Client: The target is a type II toxin-antitoxin system RelE/ParE family toxin.

Target sequence: MIVVRLTPLAEAELEAIADYIARDNPRRALSFVQELRDRCLSLADMPLTFPLVPRYEDRGIRHRVHGNYQIFYRVLGDPPARIDVLHVLHSARNYAALLFD

Starting minibinder: SAAMEARFAALIARLSAPGSTDERALRRGFFLLLFIVNESNDPALIEERTRQFVTAAQASPVPSKDEYLEILKRLAEVSPKLKPALDKVLPSS

Consultant: Every structure and binding outcome here comes from computation rather than experiment.

Client: The first variant carries p.Leu32Ile and p.Phe35Arg in binder helix 2. Leu32 rests against target Glu15, and Phe35 against target Leu14, Glu15 and Val33. Would it be preferred over the start?

Consultant: No, the start is predicted to bind far better and remains our working design. The variant has no reliable pose. Arginine probably suits that largely nonpolar patch poorly, though either edit could be responsible.

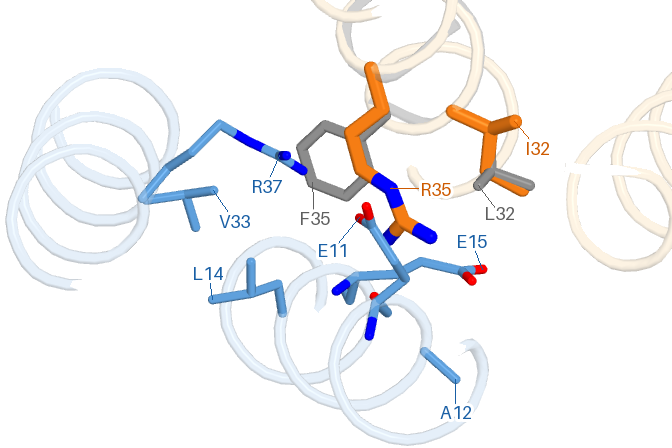
Edits p.Leu32Ile and p.Phe35Arg overlaid on the earlier pose near target Leu14, Glu15 and Val33, with old side chains gray, new ones orange and target residues blue. Dashes in these pictures mark polar contacts in a single prediction; the description keeps to bonds found in a majority of the models.

Client: Binder Arg7, in helix 1, forms a salt bridge with target Glu15. Is binding enhanced by p.Arg7Leu?

Consultant: No, predicted binding is greatly diminished, and no convincing complex emerges. Leucine cannot pair with a carboxylate, which may explain the loss.

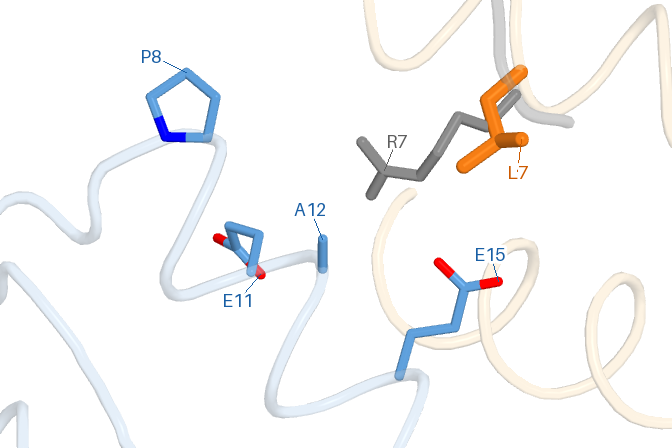
Edit p.Arg7Leu overlaid on the earlier pose near target Glu11 and Glu15.

Client: Binder Arg27 pairs with target Asp19 and touches Ala22 and Arg23, while binder Arg74, in helix 4, sits near the target's own Arg27. What are p.Arg27Tyr and p.Arg74Trp likely to do?

Consultant: Likely diminish binding severely. The binder's placement becomes uncertain. Losing the salt bridge or adding two bulky rings may outweigh any relief from charge repulsion.

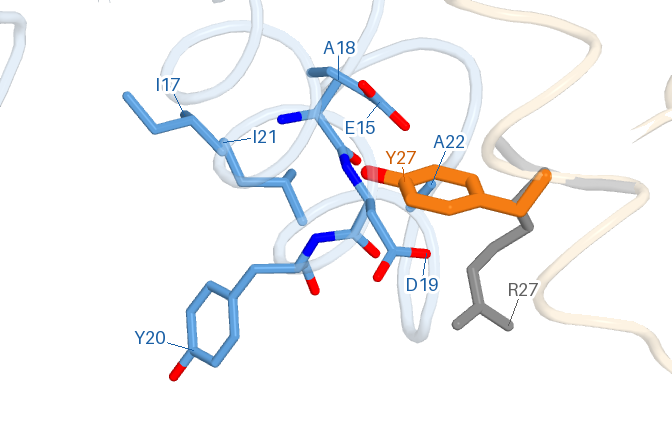
Edit p.Arg27Tyr overlaid on the earlier pose near target Asp19 and Ala22.

Client: Binder Phe31, in helix 2, nestles among target Ala18, Ala22, Ala29 and Leu30. Is p.Phe31Leu likely to strengthen binding?

Consultant: No, it probably weakens it greatly, leaving no dependable pose. Those small alanines presumably leave room that a phenyl ring fills better than leucine.

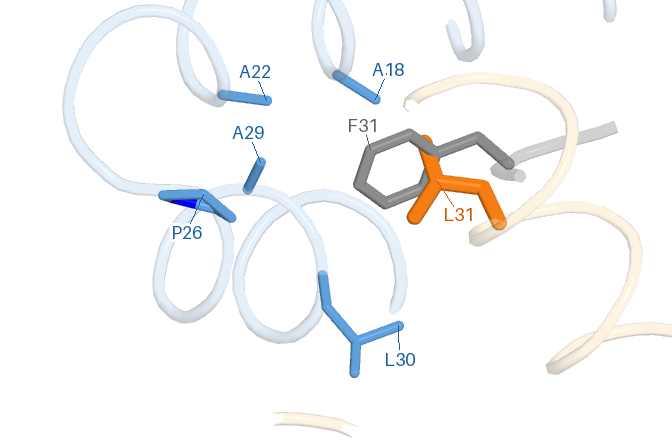
Edit p.Phe31Leu beside target Ala18, Ala22, Ala29 and Leu30.

Client: Binder Ala3, in helix 1, grazes target Pro8, and binder Tyr68, in helix 4, leans on target Pro26. Would p.Ala3Ile with p.Tyr68Val be preferred?

Consultant: No, the working design is expected to bind far better. The variant cannot be placed reliably. Aromatic rings stack well on proline, so losing tyrosine is a plausible cause, though not an isolated one.

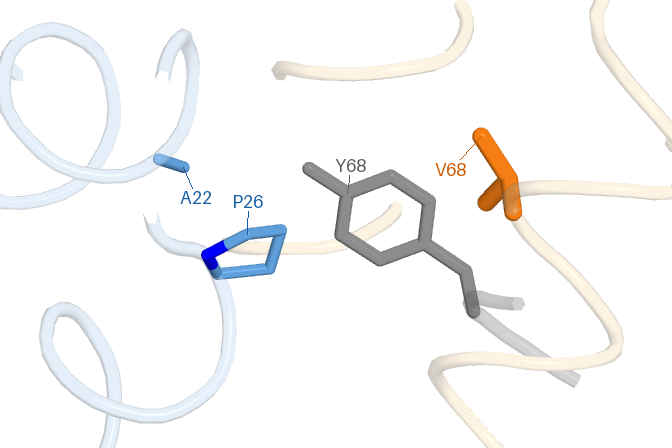
Edit p.Tyr68Val beside target Ala22 and Pro26.

Client: Is binding enhanced by p.Arg7Lys, which puts another positive residue where arginine pairs with target Glu15?

Consultant: No, computed binding falls sharply, with no trustworthy pose. Since leucine and lysine both fare badly, arginine's reach and forked hydrogen-bonding tip may matter beyond its charge.

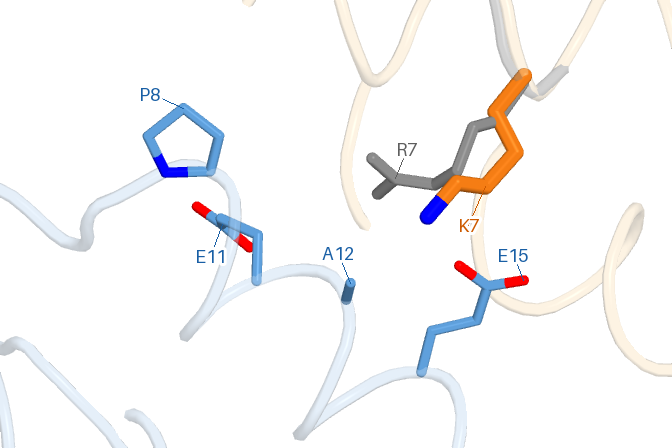
Edit p.Arg7Lys overlaid on the earlier pose near target Glu11 and Glu15.

Client: What are p.Arg27Tyr and p.Phe31Met likely to do? They replace the arginine bridging to target Asp19 and the ring among the target's alanines.

Consultant: Likely diminish binding greatly. No clear docking arrangement appears. Tyrosine lacks the charge and methionine the flat ring, and either loss could be enough.

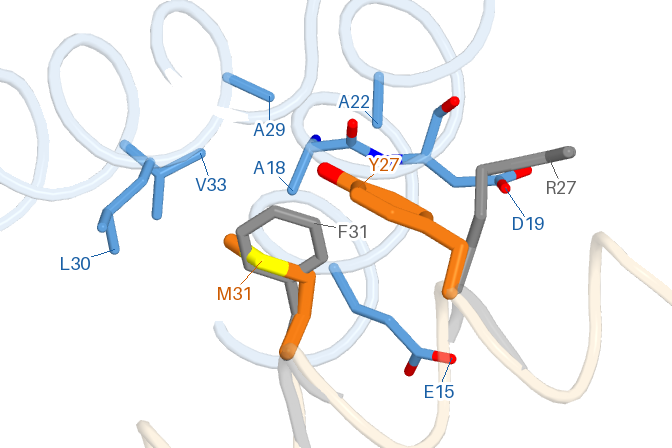
Edits p.Arg27Tyr and p.Phe31Met overlaid on the earlier pose near target Ala18, Asp19 and Ala22.

Client: Binder Ile71, in helix 4, touches target Pro26 and Arg27. Is p.Ile71Lys likely to strengthen binding alongside p.Arg7Val, which replaces target Glu15's partner?

Consultant: No, the pair probably weakens it severely, and the pose is unresolved. Valine cannot form the salt bridge, and lysine may repel target Arg27.

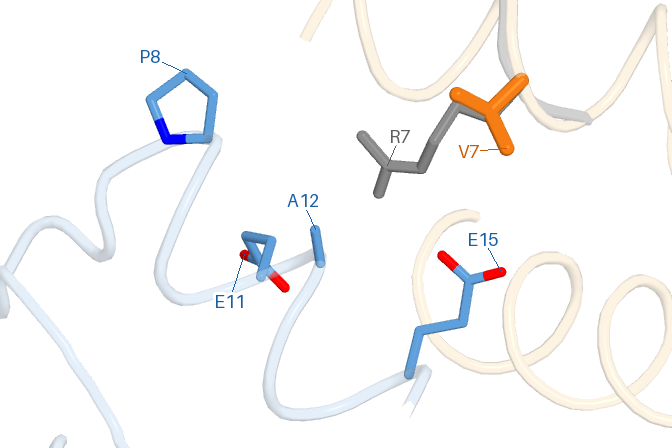
Edit p.Arg7Val overlaid on the earlier pose near target Ala12 and Glu15.

Client: Would p.Phe31Glu with p.Arg74Gln be preferred? The old residues face the target's alanine patch and its Arg27, respectively.

Consultant: No, predictions strongly favor the working design, still the starting sequence. The variant has no credible pose. Burying a carboxylate among nonpolar residues is probably costly, although glutamine's effect cannot be separated out.

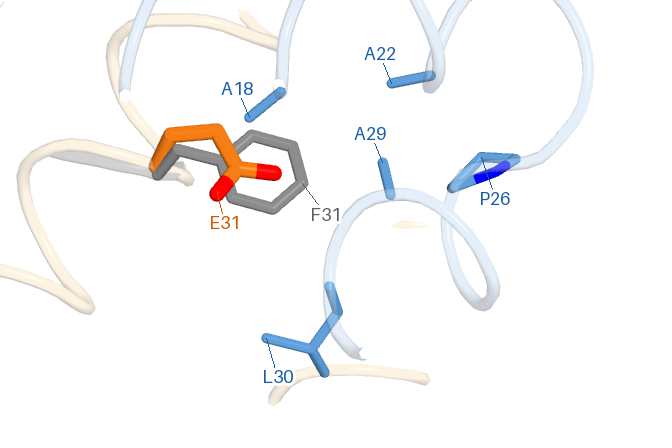
Edit p.Phe31Glu overlaid on the earlier pose near target Ala18, Ala22 and Leu30.

Client: Binder Leu75, in helix 4, makes no consistent target contact. Is binding enhanced by p.Leu75Tyr?

Consultant: Yes, predicted binding is greatly enhanced, and this becomes the working design. Tyrosine lies against target Leu30 and hydrogen-bonds to target Gln34, while binder Leu34 now also meets that leucine. The longer side chain seems to extend the interface, matching its ring to a nonpolar neighbor and its hydroxyl to a polar one.

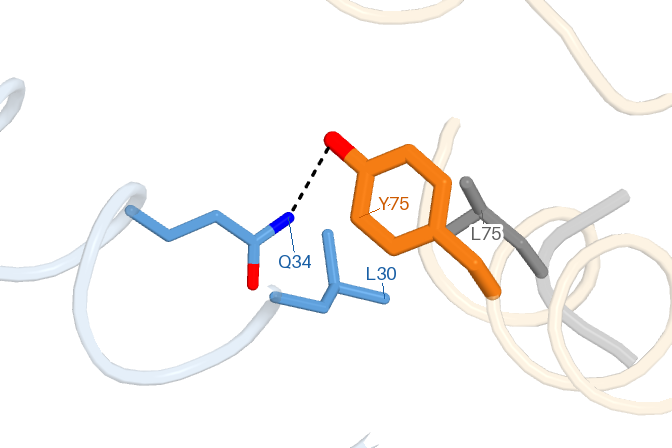
Edit p.Leu75Tyr beside target Leu30 and Gln34.

Client: Binder Arg27 now holds target Asp19 by both side chain and backbone and touches target Ala22. Binder Arg28 also rests on that aspartate. What are p.Arg27Val and p.Arg28Lys likely to do?

Consultant: Likely diminish binding, so neither is kept. In an altered pose, valine touches target Ala22 and Pro26, and lysine forms a salt bridge with target Asp19. These contacts apparently fail to replace the arginines' grip.

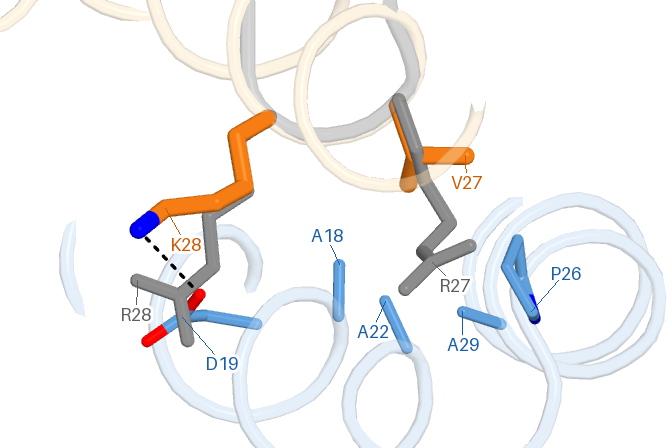
Edits p.Arg27Val and p.Arg28Lys near target Asp19, Ala22 and Pro26, with the old binder overlaid on the new pose.

Client: Binder Phe31 covers the alanine patch, and binder Glu67, in helix 4, touches target Pro26. Is p.Phe31Ile with p.Glu67Tyr likely to strengthen binding?

Consultant: No, it probably weakens it greatly. Tyrosine keeps the proline contact, but isoleucine reaches only target Ala18, losing Ala22, Ala29 and Leu30. Binder Ser1 and Met4 also let go of target Glu11. An underfilled patch is the likeliest explanation, consistent with the leucine variant.

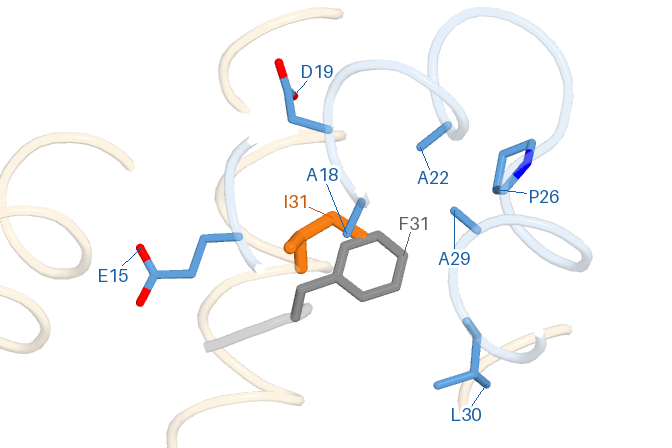
Edit p.Phe31Ile beside target Ala18, Ala22, Ala29 and Leu30.

Client: Binder Leu34, in helix 2, touches target Leu30, and binder Arg74 presses against target Arg27. Would p.Leu34Ile with p.Arg74Glu be preferred?

Consultant: Yes, it is predicted to bind better, and both edits join the working design. Isoleucine keeps the leucine contact, while glutamate forms a salt bridge with target Arg27. Turning repulsion into attraction plausibly helps, but isoleucine may contribute too.

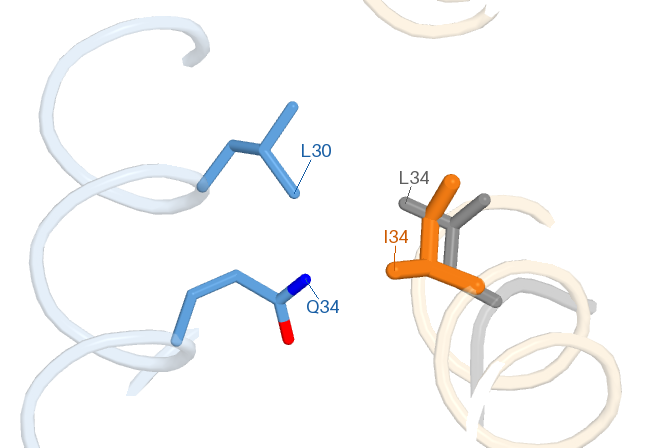
Edit p.Leu34Ile beside target Leu30 and Gln34.

Client: Binder Ile71 contacts target Pro26 and Arg27, and binder Tyr75 contacts target Leu30 and Gln34. Is binding enhanced by p.Ile71Leu with p.Tyr75Gln?

Consultant: No, modelled binding is essentially unaltered, so the working design stands. Both new residues preserve the packing, but target Gln34 loses its hydrogen bonds to binder positions 75 and 38. Binder Phe30 settles against target Leu30, perhaps compensating.

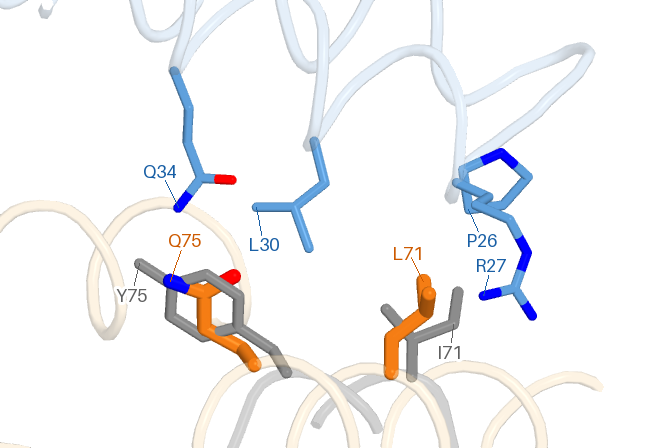
Edits p.Ile71Leu and p.Tyr75Gln beside target Pro26, Arg27, Leu30 and Gln34.

Client: Binder Met4, in helix 1, only brushes target Glu11 and Glu15. What's p.Met4Glu likely to do?

Consultant: Likely nothing, and it is not kept. Glutamate rests against target Glu11 but brings negative charge near both acids, so packing and repulsion may cancel.

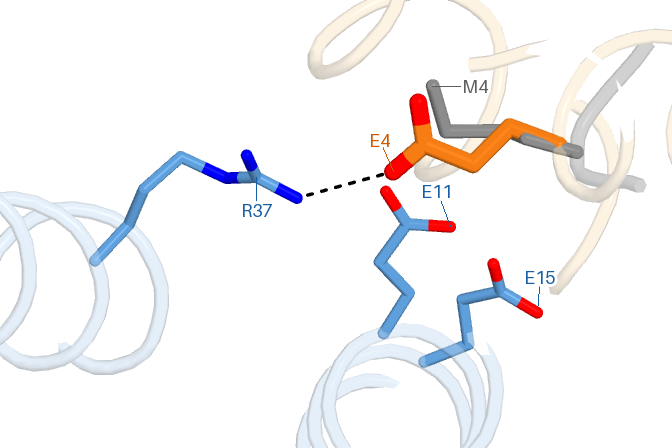
Edit p.Met4Glu beside target Glu11 and Glu15.

Client: Binder Ala3 and Phe30 lightly touch target Pro8 and Leu30, respectively. Is p.Ala3Glu with p.Phe30His likely to strengthen binding?

Consultant: No, it probably weakens it. Glutamate sits against the proline, while histidine makes no lasting target contact. Losing nonpolar surface could hurt, as could adding negative charge near the target's acidic stretch.

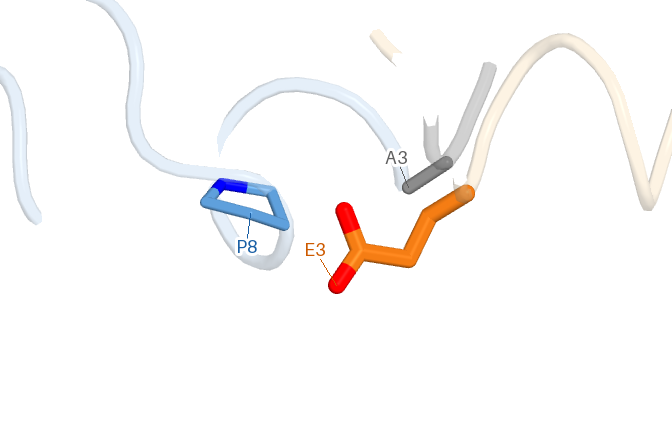
Edit p.Ala3Glu beside target Pro8.

Client: Binder Ala59, in helix 3, and Val78, in helix 4, have no persistent target contacts. Would p.Ala59Gly with p.Val78Lys be preferred?

Consultant: No, neither design is predicted to bind better, so both edits are dropped. The new residues also stay clear of the target, which probably explains the tie despite some added packing by binder Arg28 and Phe30.

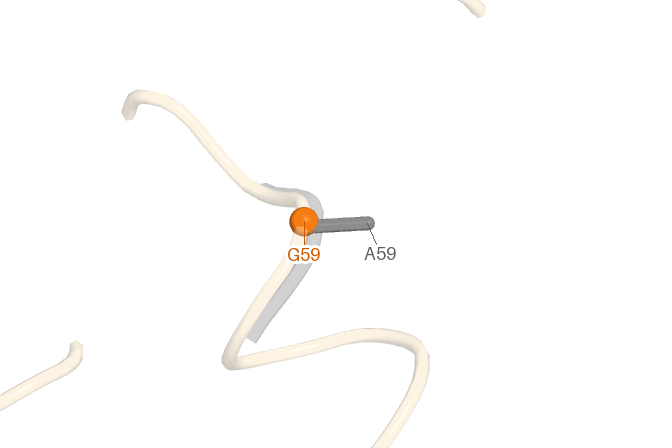
Edit p.Ala59Gly, with no target residue near enough to draw.

Client: Binder Leu11, in helix 1, has no regular target partner, while binder Arg24, in helix 2, forms a salt bridge with target Asp19. Is binding enhanced by p.Leu11Lys with p.Arg24Gln?

Consultant: Yes, predicted binding is enhanced, and both edits are carried forward. Lysine skims target Glu15, and glutamine hydrogen-bonds to target Asp19. Binder Arg7 and Arg28 gain packing against target Ala12 and Glu15, respectively. Lysine may add attraction, and glutamine may ease crowding among the binder's arginines, but neither is tested alone.

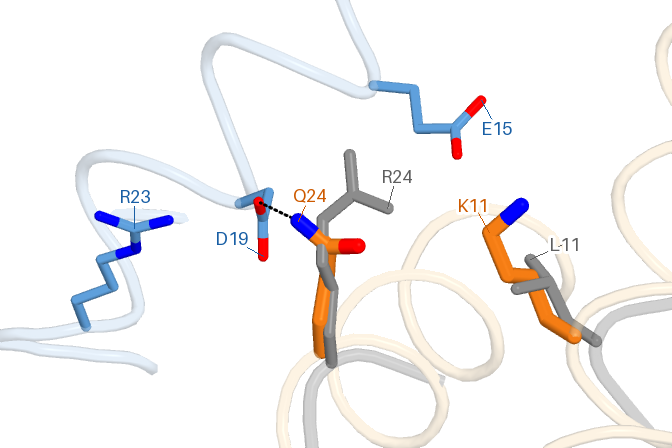
Edits p.Leu11Lys and p.Arg24Gln beside target Glu15, Asp19 and Arg23.

Client: Binder Asn38, in helix 2, hydrogen-bonds to target Gln34 and touches Arg37. Binder Glu67 touches target Pro26 and pairs with target Arg27. Is p.Asn38Ala with p.Glu67Ile likely to strengthen binding?

Consultant: No, it is probably neutral, and the working design stays. Alanine just grazes target Arg37, and isoleucine keeps only the proline contact. Binder Glu70 now pairs with target Arg27, and binder Tyr75 leans on target Gln34, possibly offsetting the losses.

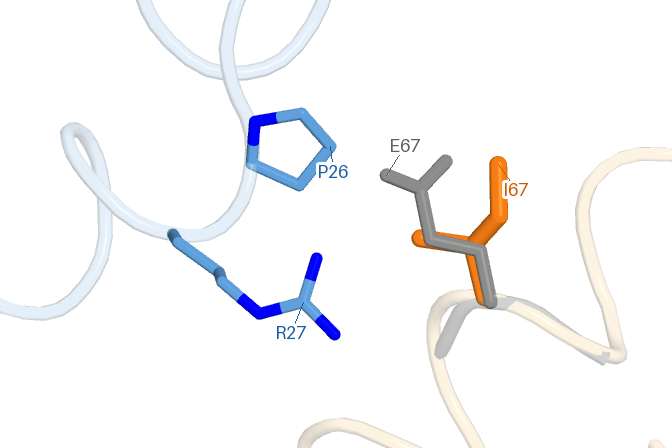
Edit p.Glu67Ile beside target Pro26 and Arg27.

Client: Which design comes out best overall?

Consultant: The one carrying p.Leu11Lys, p.Arg24Gln, p.Leu34Ile, p.Arg74Glu and p.Leu75Tyr. It has a confidently modelled interface and is predicted to bind far better than the start.

Its sequence: SAAMEARFAAKIARLSAPGSTDEQALRRGFFLLIFIVNESNDPALIEERTRQFVTAAQASPVPSKDEYLEILKEYAEVSPKLKPALDKVLPSS

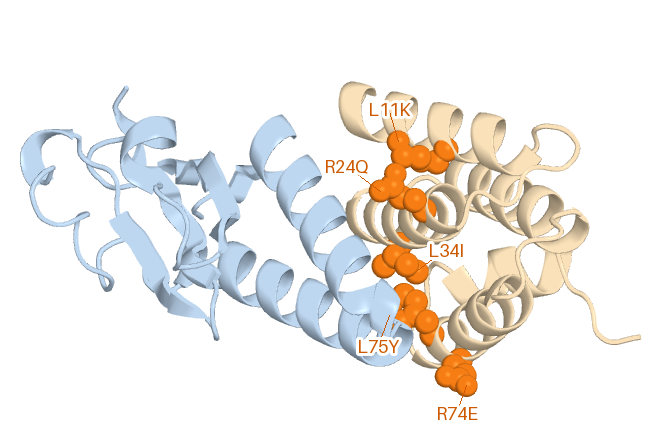
The final complex, with the target pale blue, the binder pale orange and side chains that differ from the start as orange spheres.

Client: So what does this target want from a binder?

Consultant: The predictions favor a nonpolar center flanked by complementary charges. Binder Phe31 fills the patch around target Ala18, Ala22 and Ala29. Binder Phe35 covers target Leu14 and Val33, and binder Tyr68 and Ile71 cover target Pro26, though the evidence for those three comes from paired edits. Position 75 benefits from reaching target Leu30. Tyrosine there gives the one large gain, but its hydrogen bond appears dispensable.

Against target Glu15 and Asp19, the predictions favor arginine at binder position 7, and probably at 27 and 28, supported by Lys11 and Gln24 together. Near target Arg27 and Leu30, they favor acidic Glu74 together with nonpolar Ile34 on the binder.

They argue against replacing binder Arg7, even with lysine, shrinking binder Phe31, or putting charges at the binder's nonpolar positions 31, 35 and 71.